# Mutating a minibinder against a bacterial nucleotidyltransferase domain-containing protein

The target is a bacterial nucleotidyltransferase domain-containing protein.

Target sequence: MHEKSFNSVQIFYPEFSKKHILNILSKNIHRLNEVLPLAKVILFGSYAKGRYSIESDVDLLIVYKGDRKSDVYSTVKKILRIPRLEPHIYTEGEYEEMKDTIGKMLSDGCEVIW

Starting binder sequence: QDNRLVKVRLYRPREEIELLKRNGVNIDKGAKIYYDPEDKSLYFEATEKDAEKIFRILEEHQQ

Computed backbone of the complex, before any changes:
């Protein structure tokens, strides 16, 4: 339970800190690479900037090698097990096509994972 | 993390806001404030530091 209360006031904390999210990533990213060969993984958005709230998603850019796969979203969520994960998943080819748009997504702050 | 935001719920906002004002804390200016008429509570976001100060003031004066 991520809250603190007294009879007239209650505080709700984000369930996981940035540090905890990075720890989960470090534990599971190599398993992901074994199933889905990774070219690039970047944390971005409010968690990367350290300005997250209880409603913030964990925004993660994932670029993988090879041809597009149909079950990659569920595979990523299942293997990484990050709460509120919002994966942004591209093949290398798709990443090159979307490079300008993705660059804007990352411009406010990001942290390289892979 | 120093800059993360927490959500605060005040169960008795009319009296709690006055108590906070008397203790130098003003939450009714410029903050994101939401009143829920179903549970009659006031909700707002604050930094962790400010929320802990609010909690401490209310705890000390409502025993």
């Amino acid at each position: 339970m991520h809250e603190k209360s007294f009879n007239s006031v209650q505080i709700f904390y984000p369930e996981f800190s940035k540090k905890h999210i990075l720890n989960i990533l470090s534990k599971n990213i190599h398993r992901l690479n074994e199933v889905l060969p990774l070219a690039k993984v970047i944390l971005f958005g409010s968690y990367a900037k350290g300005r997250y709230s209880i409603e913030s998603d964990v925004d993660l850019l994932i670029v993988y090698k090879g041809d597009r796969k149909s079950d990659v979203y569920s595979t990523v969520k299942k293997i990484l097990r990050i709460p509120r994960l919002e994966p942004h998943i591209y093949t290398e080819g798709e990443y090159e096509e979307m490079k300008d748009t993705i660059g804007k997504m990352l411009s406010d702050g990001c942290e390289v994972i892979w | 993390q120093d800059n993360r935001l927490v959500k605060v719920r005040l169960y008795r906002p009319r009296e709690e806001i006055e108590l906070l004002k008397r203790n130098g804390v003003n939450i009714d200016k410029g903050a994101k404030i939401y009143y829920d008429p179903e549970d009659k509570s006031l909700y707002f976001e604050a930094t962790e530091k400010d929320a802990e100060k609010i909690f401490r003031i209310l705890e000390e004066h409502q025993q």

All structures and binding changes described here are computed rather than measured, and reflect a model's assessment of each mutant's interface.

1. A51Y+E59M alters the binder's second helix, where A51 rests against target I11 and E59 against target F6. Should these mutations be made, recognition of the target is predicted to deteriorate sharply. No reliable binding mode emerges. Tyrosine may be too large for the space alanine occupies, although its effect cannot be separated from that of the methionine.

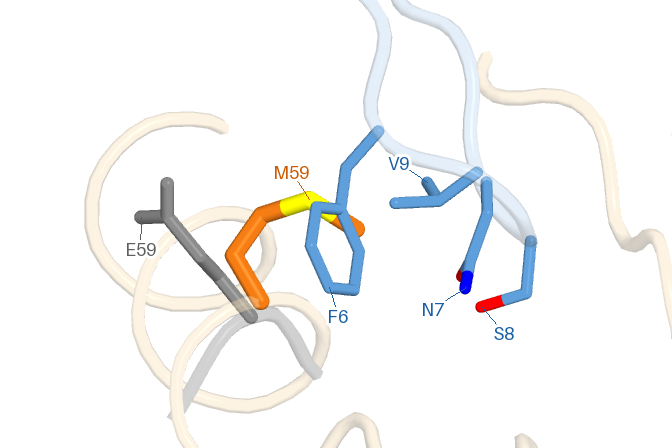
E59M, overlaid on the parent's pose near target F6, N7, S8 and V9, with the old side chain gray, the new one orange and target residues blue. These views use one predicted model apiece and draw its polar contacts as dashes; the text follows the consensus of the predictions, so the two can differ.

2. L5F+L10I changes the binder's first strand. L5 shares a backbone hydrogen bond with target Y52 and touches target S53, while L10 meets target V9. With these mutations, the modelled association seems to improve, and the mutant becomes the parent sequence. Both new residues keep the old contacts, and F5 also reaches target R51. Binder R9 gains a hydrogen bond to target Q10, while binder K7 loses touch with target I54. The broader aromatic side chain may cover the target loop better, but either mutation could be responsible.

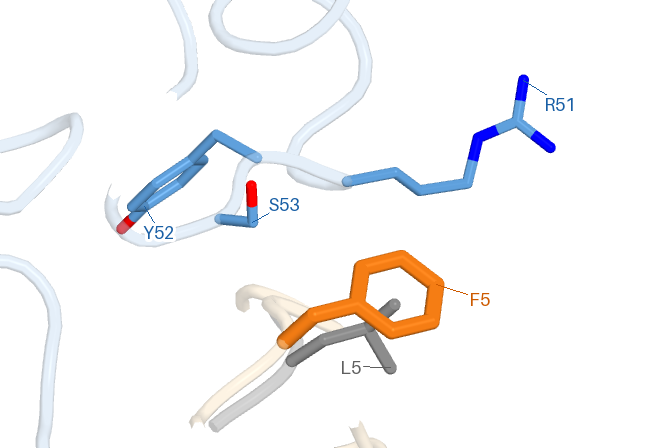
L5F beside target R51, Y52 and S53.

3. D28S+Q62L changes two binder loop residues. D28 has no stable target contact, whereas Q62 lies against target F6 and hydrogen bonds to target N7 and S8. This mutant is expected to bind more avidly than the parent sequence, and both mutations are carried forward. S28 still makes no lasting contact, L62 only grazes target F6 and S8, and binder E16 loses its hydrogen bond to target S8. The contacts do not explain the gain.

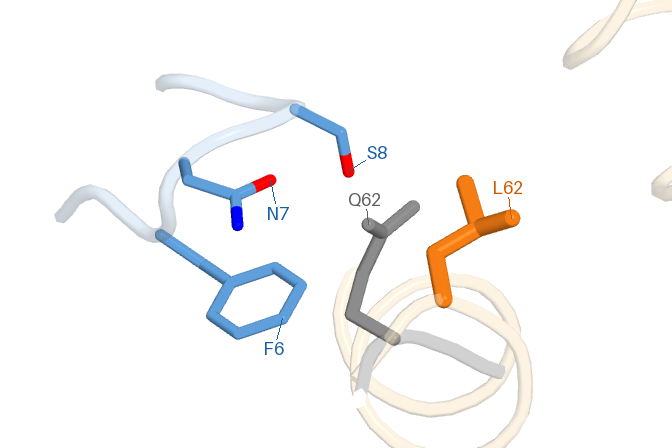
Q62L beside target F6, N7 and S8.

4. K7D+R9E reverses two charges on the first strand. K7 lies against target F12 and pairs with its backbone, while R9 hydrogen bonds to target Q10, partly backbone to backbone. Computationally, this binder compares very unfavorably with the parent sequence. Its placement on the target is uncertain. The new residues could in principle form the same backbone bonds, so the side chains are the likelier cause, perhaps through repulsion between binder D7 and target E55, which forms a salt bridge with K7 in the starting design.

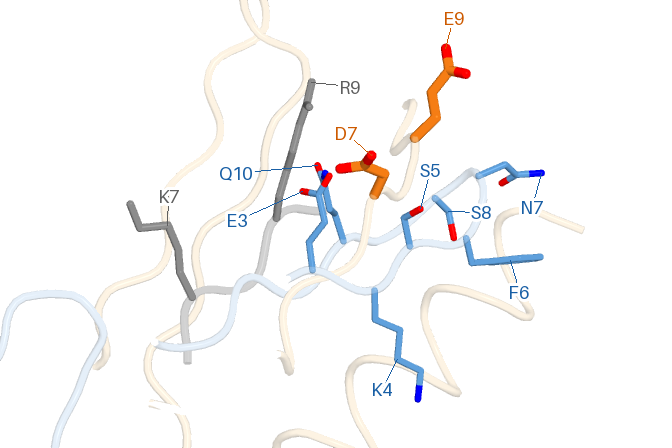
K7D+R9E, overlaid on the parent's pose, with target residues including F6, S8 and Q10.

5. R4Y+R12K+E16D+E48R spans loops and both helices. In the N-terminal loop, R4 lies against target P14 and Y52 and bonds to the backbone of target G50. Loop residue R12 brushes target S8, E16 in the first helix contacts the same serine, and E48 in the second meets target Y13. Together, the mutations are predicted to make binding much worse. No dependable complex is obtained. Losing the long, flexible arginine at position 4 may matter, but so may the charge reversal at 48.

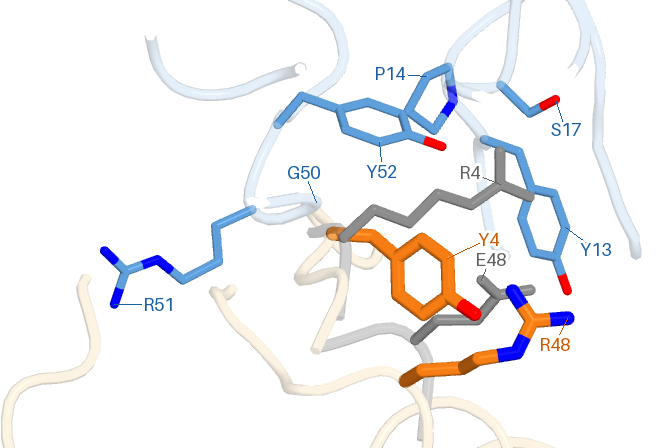
R4Y and E48R, overlaid on the parent's pose near target Y13, P14, G50 and Y52.

6. R4K+V6I+E16K+F55Y replaces R4, next to target P14 and Y52, and E16, next to target S8. It also changes V6, which meets target I11 and Y13 from the first strand, and F55, which nestles among target K4, S5, F6, V9 and I11 from the second helix. The predicted result is a large loss of affinity. The new contacts cannot be assigned. V6I adds just one carbon and F55Y a hydroxyl, but a closely fitted, largely nonpolar patch may lack room for either. The two lysines could also contribute.

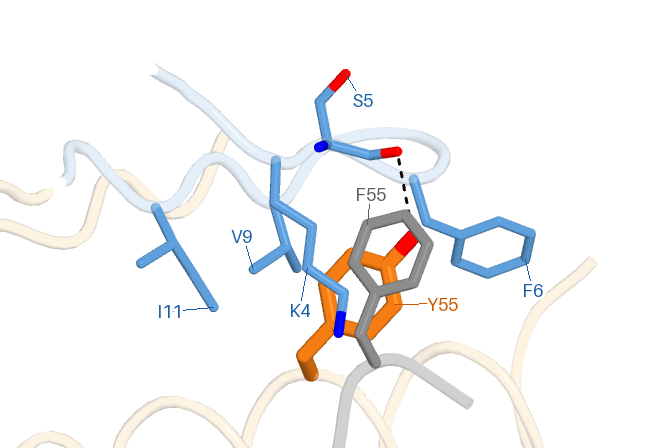
F55Y among target K4, S5, F6, V9 and I11.

7. R4E+E16I+E48Q+E59K replaces four charged binder residues. R4 contacts target P14, G50 and Y52, and the three glutamates touch target S8, Y13 and F6, respectively. Should these mutations be made, predicted recognition will deteriorate greatly. The binder finds no convincing position. Glutamate may be a poor substitute for arginine against the ring of target Y52, though four simultaneous changes leave the cause open.

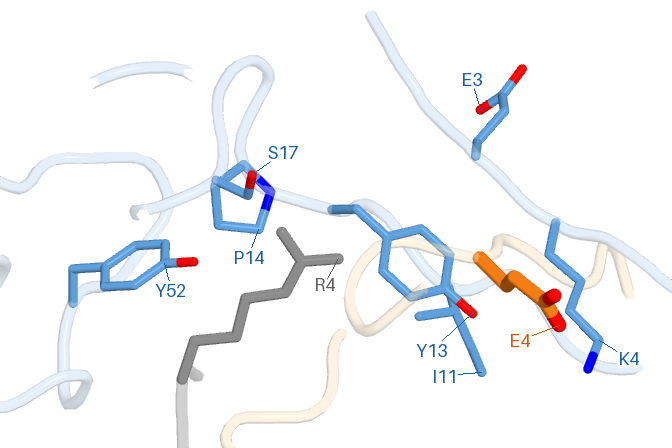
R4E, overlaid on the parent's pose, with target residues including Y13, P14 and Y52.

8. N3D+R9Q+F55P+L62R reaches both ends of the binder. Loop residue N3 bonds to the backbone of target G50, R9 bonds to target Q10, F55 covers the patch around target V9, and L62 skims target F6 and S8. With these mutations, the modelled association seems to deteriorate severely. No trustworthy arrangement results. Proline is a natural suspect, since it removes the aromatic ring and cannot donate a helical backbone hydrogen bond.

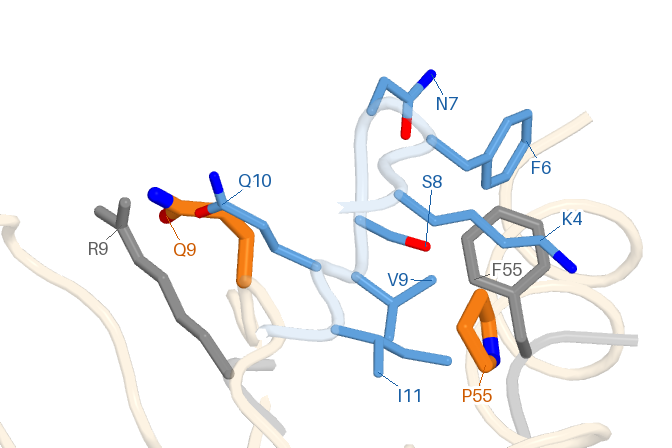
F55P and R9Q, overlaid on the parent's pose near target F6, V9, Q10 and I11.

9. R4K+R12H exchanges two loop arginines, R4 against target P14, G50 and Y52, and R12 in marginal contact with target S8. The mutant is expected to bind far less avidly than the parent sequence. It cannot be placed reliably. Lysine retains the charge at position 4, so arginine's flat guanidinium group may be what suits the target's rings, although an effect of R12H cannot be excluded.

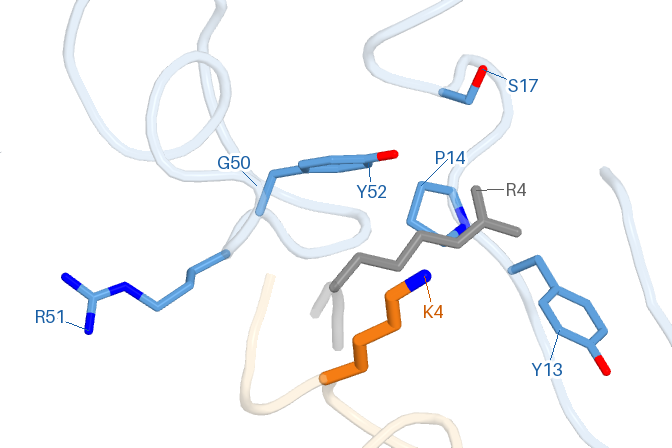
R4K, overlaid on the parent's pose near target P14, G50 and Y52.

10. D2F+E16H replaces two acids with rings. In the N-terminal loop, D2 touches and hydrogen bonds to target Y52, while E16 rests against target S8. In the computation, this binder fares far worse than the parent sequence. Its bound geometry is unresolved. Phenylalanine lacks aspartate's hydrogen-bonding side chain, which may loosen the loop, and histidine may also fit poorly beside the target serine.

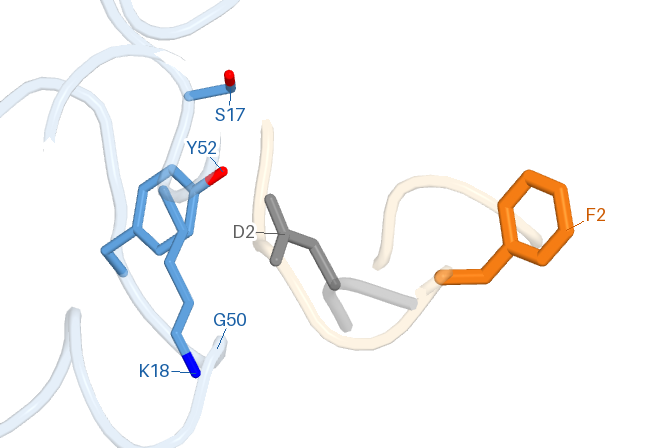
D2F, overlaid on the parent's pose near target S17, K18, G50 and Y52.

11. D2E+Y43L lengthens the acid that bonds to target Y52 and replaces a third-strand tyrosine that only brushes target F12. These mutations make predicted binding much worse. E2 preserves the contacts with target Y52, L43 has no stable target contact, and binder R9 loses one hydrogen bond to target Q10. Such modest changes hardly explain so large a loss. Y43 may help support the binding strand, or the longer acid may strain the loop.

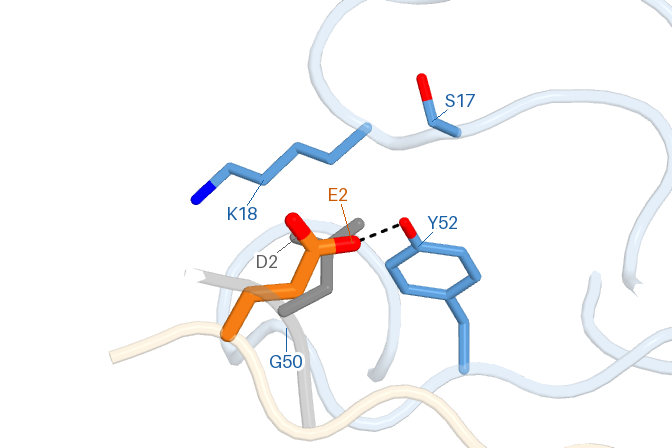
D2E near target S17, K18, G50 and Y52.

12. K7W+E48W+F55T+L58N changes the strand residue paired with target F12 and three residues of the second helix. There, E48 meets target Y13, while F55 and L58 both contact target V9. A large loss of affinity is predicted. No credible docking is found. Threonine and asparagine probably strip nonpolar cover from the target, and the bulky tryptophans may add crowding.

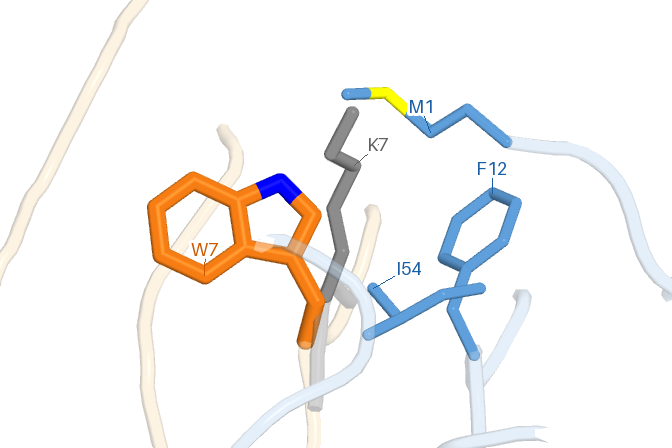
K7W with target M1, F12 and I54.

13. V6A+R9Q+E52D+F55L shrinks four side chains. V6 and F55 share target I11, R9 bonds to target Q10, and E52 in the second helix forms a salt bridge with target K4 and a hydrogen bond with target Y13. Should all four be made, recognition is expected to deteriorate steeply. The interface cannot be modelled with confidence. Nonpolar positions stay nonpolar and the acid stays acidic, which suggests that reach and volume matter as well as chemical class.

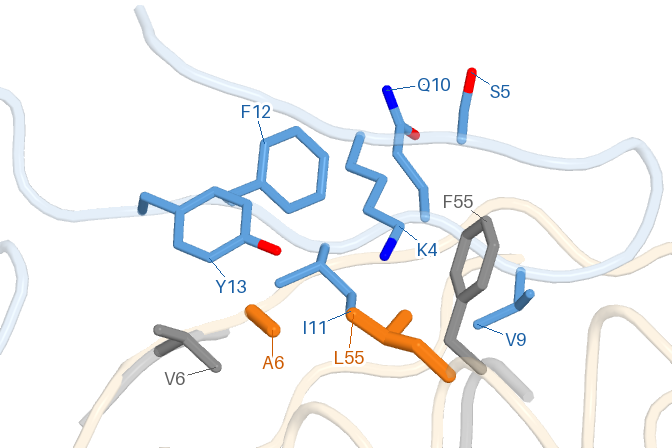
F55L and V6A, overlaid on the parent's pose near target K4, V9, I11 and Y13.

14. K7R+E38K+A51G+E59K alters the first strand, a loop and the second helix. K7 pairs with target F12, E38 has no stable target contact, and A51 and E59 touch target I11 and F6, respectively. With these mutations, the modelled association seems to improve, and all four enter the parent sequence. R7 keeps its contacts with target F12 and forms a salt bridge with target E55. G51 only grazes target I11, K59 still meets target F6, and K38 remains without a steady partner. The salt bridge is a plausible source of the gain, but no mutant isolates it. The result also suggests that E59K is not the main liability in mutant 7.

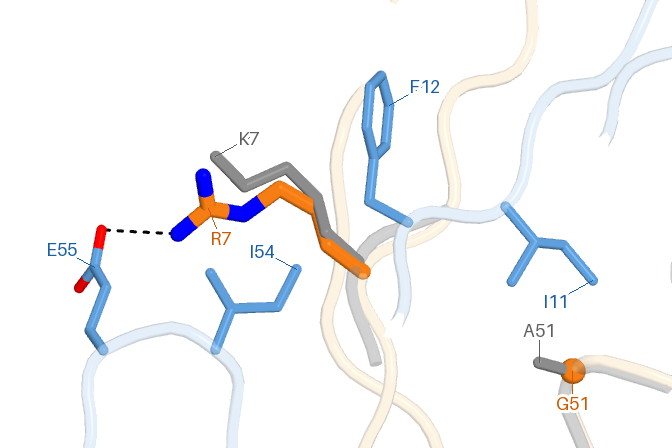
K7R and A51G with target I11, F12, I54 and E55.

15. R9K+E16V changes the first strand and first helix. R9 now lies against target Q10 and F12 as well as hydrogen bonding to the glutamine, and E16 touches target S8. By prediction, the mutant should bind far less avidly than the parent sequence. No well-defined complex emerges. Lysine may not reproduce arginine's combination of flat surface and hydrogen bond donors, and valine, which is less favorable in helices, may compound the problem.

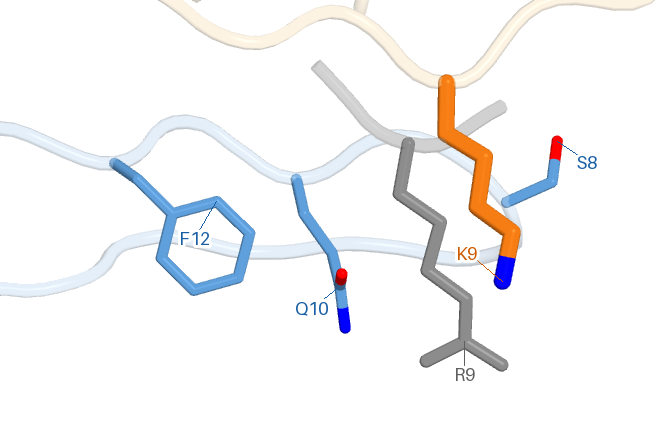
R9K beside target S8, Q10 and F12.

16. D2W+N3V+F5E+V6Y remodels the binder's N-terminal stretch. D2 and N3 bond to target Y52 and G50, respectively, F5 lies along target R51 to S53, and V6 meets target I11 and Y13. Computed binding compares very unfavorably with that of the parent sequence. The binder's position is left in doubt. Tyrosine may overfill the valine's site, while glutamate gives up the aromatic surface at position 5.

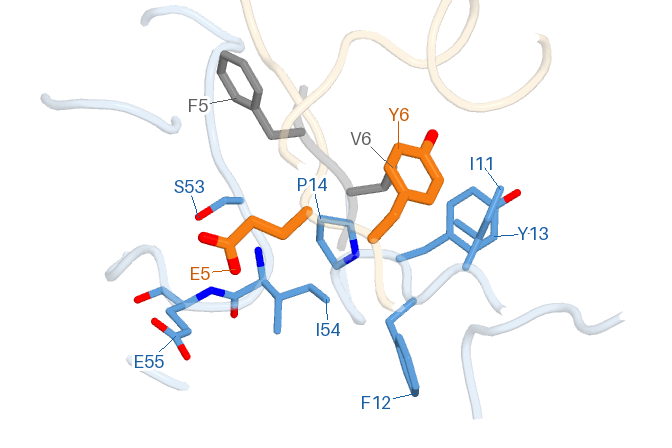
F5E and V6Y, overlaid on the parent's pose near target I11, Y13, S53 and E55.

17. I27V+Y34V trims a loop residue and a second-strand residue, neither in steady contact with the target. The mutations make essentially no difference to predicted binding, and the parent sequence is retained. Neither valine engages the target. Elsewhere, binder Y11 loses its hydrogen bond to target Q10, and binder E16 and F55 lose contact with target S8 and V9, respectively, so these particular contacts may be dispensable.

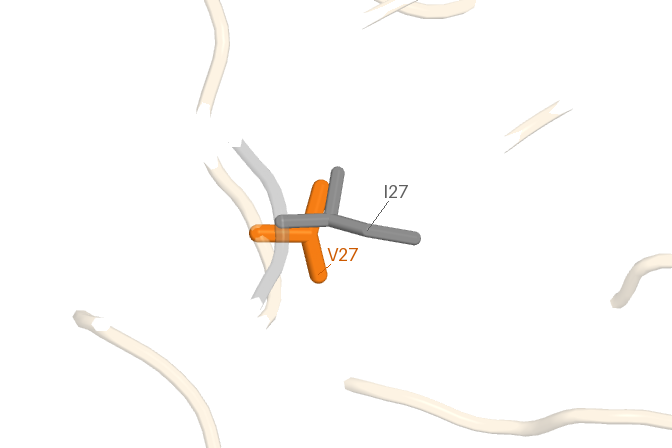
I27V, with no target residue near enough to be drawn.

The best design is mutant 14, which carries L5F+K7R+L10I+D28S+E38K+A51G+E59K+Q62L and is predicted to bind far better than the starting binder, with a confidently modelled interface.

Final binder sequence: QDNRFVRVRIYRPREEIELLKRNGVNISKGAKIYYDPKDKSLYFEATEKDGEKIFRILKEHLQ

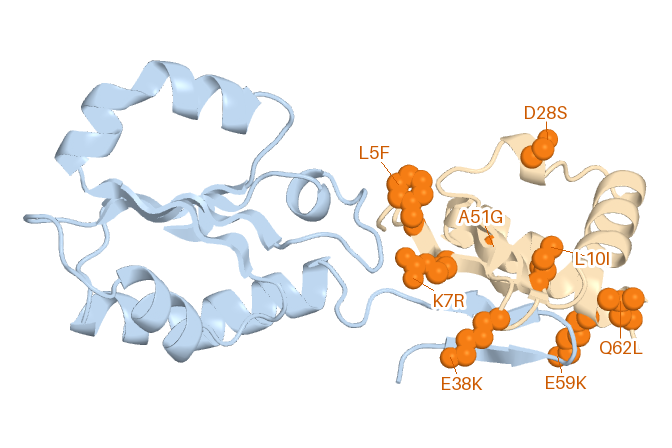
The final complex, with the target pale blue, the binder pale orange and side chains that differ from the start as orange spheres.

The predictions favor a binder whose N-terminal segment, including the first strand, pairs with the backbone of target G50, Y52, F12, Q10 and S8. Along it, they favor aspartate at 2 and arginine at 4 against target Y52, phenylalanine at 5 beside target R51, and compact nonpolar residues at 6 and 10 against target I11 and V9. Arginines at 7 and 9 reach target E55 and Q10, and tyrosine at 11 covers target S8 and V9. In the second helix, the preferred arrangement has F55 and L58 over the patch around target V9, a small residue at 51, E48 against target Y13, and E52 paired with target K4.

The changes to avoid, on these predictions, are acids at binder positions 5, 7 and 9, added bulk at 6 and 51, and replacement of binder D2, R4, V6, R9, E16, E48 or F55, even by similar residues. Binder positions 27, 28, 34, 38, 59 and 62 appear more tolerant. Because every mutant combines several mutations, each of these preferences remains an inference.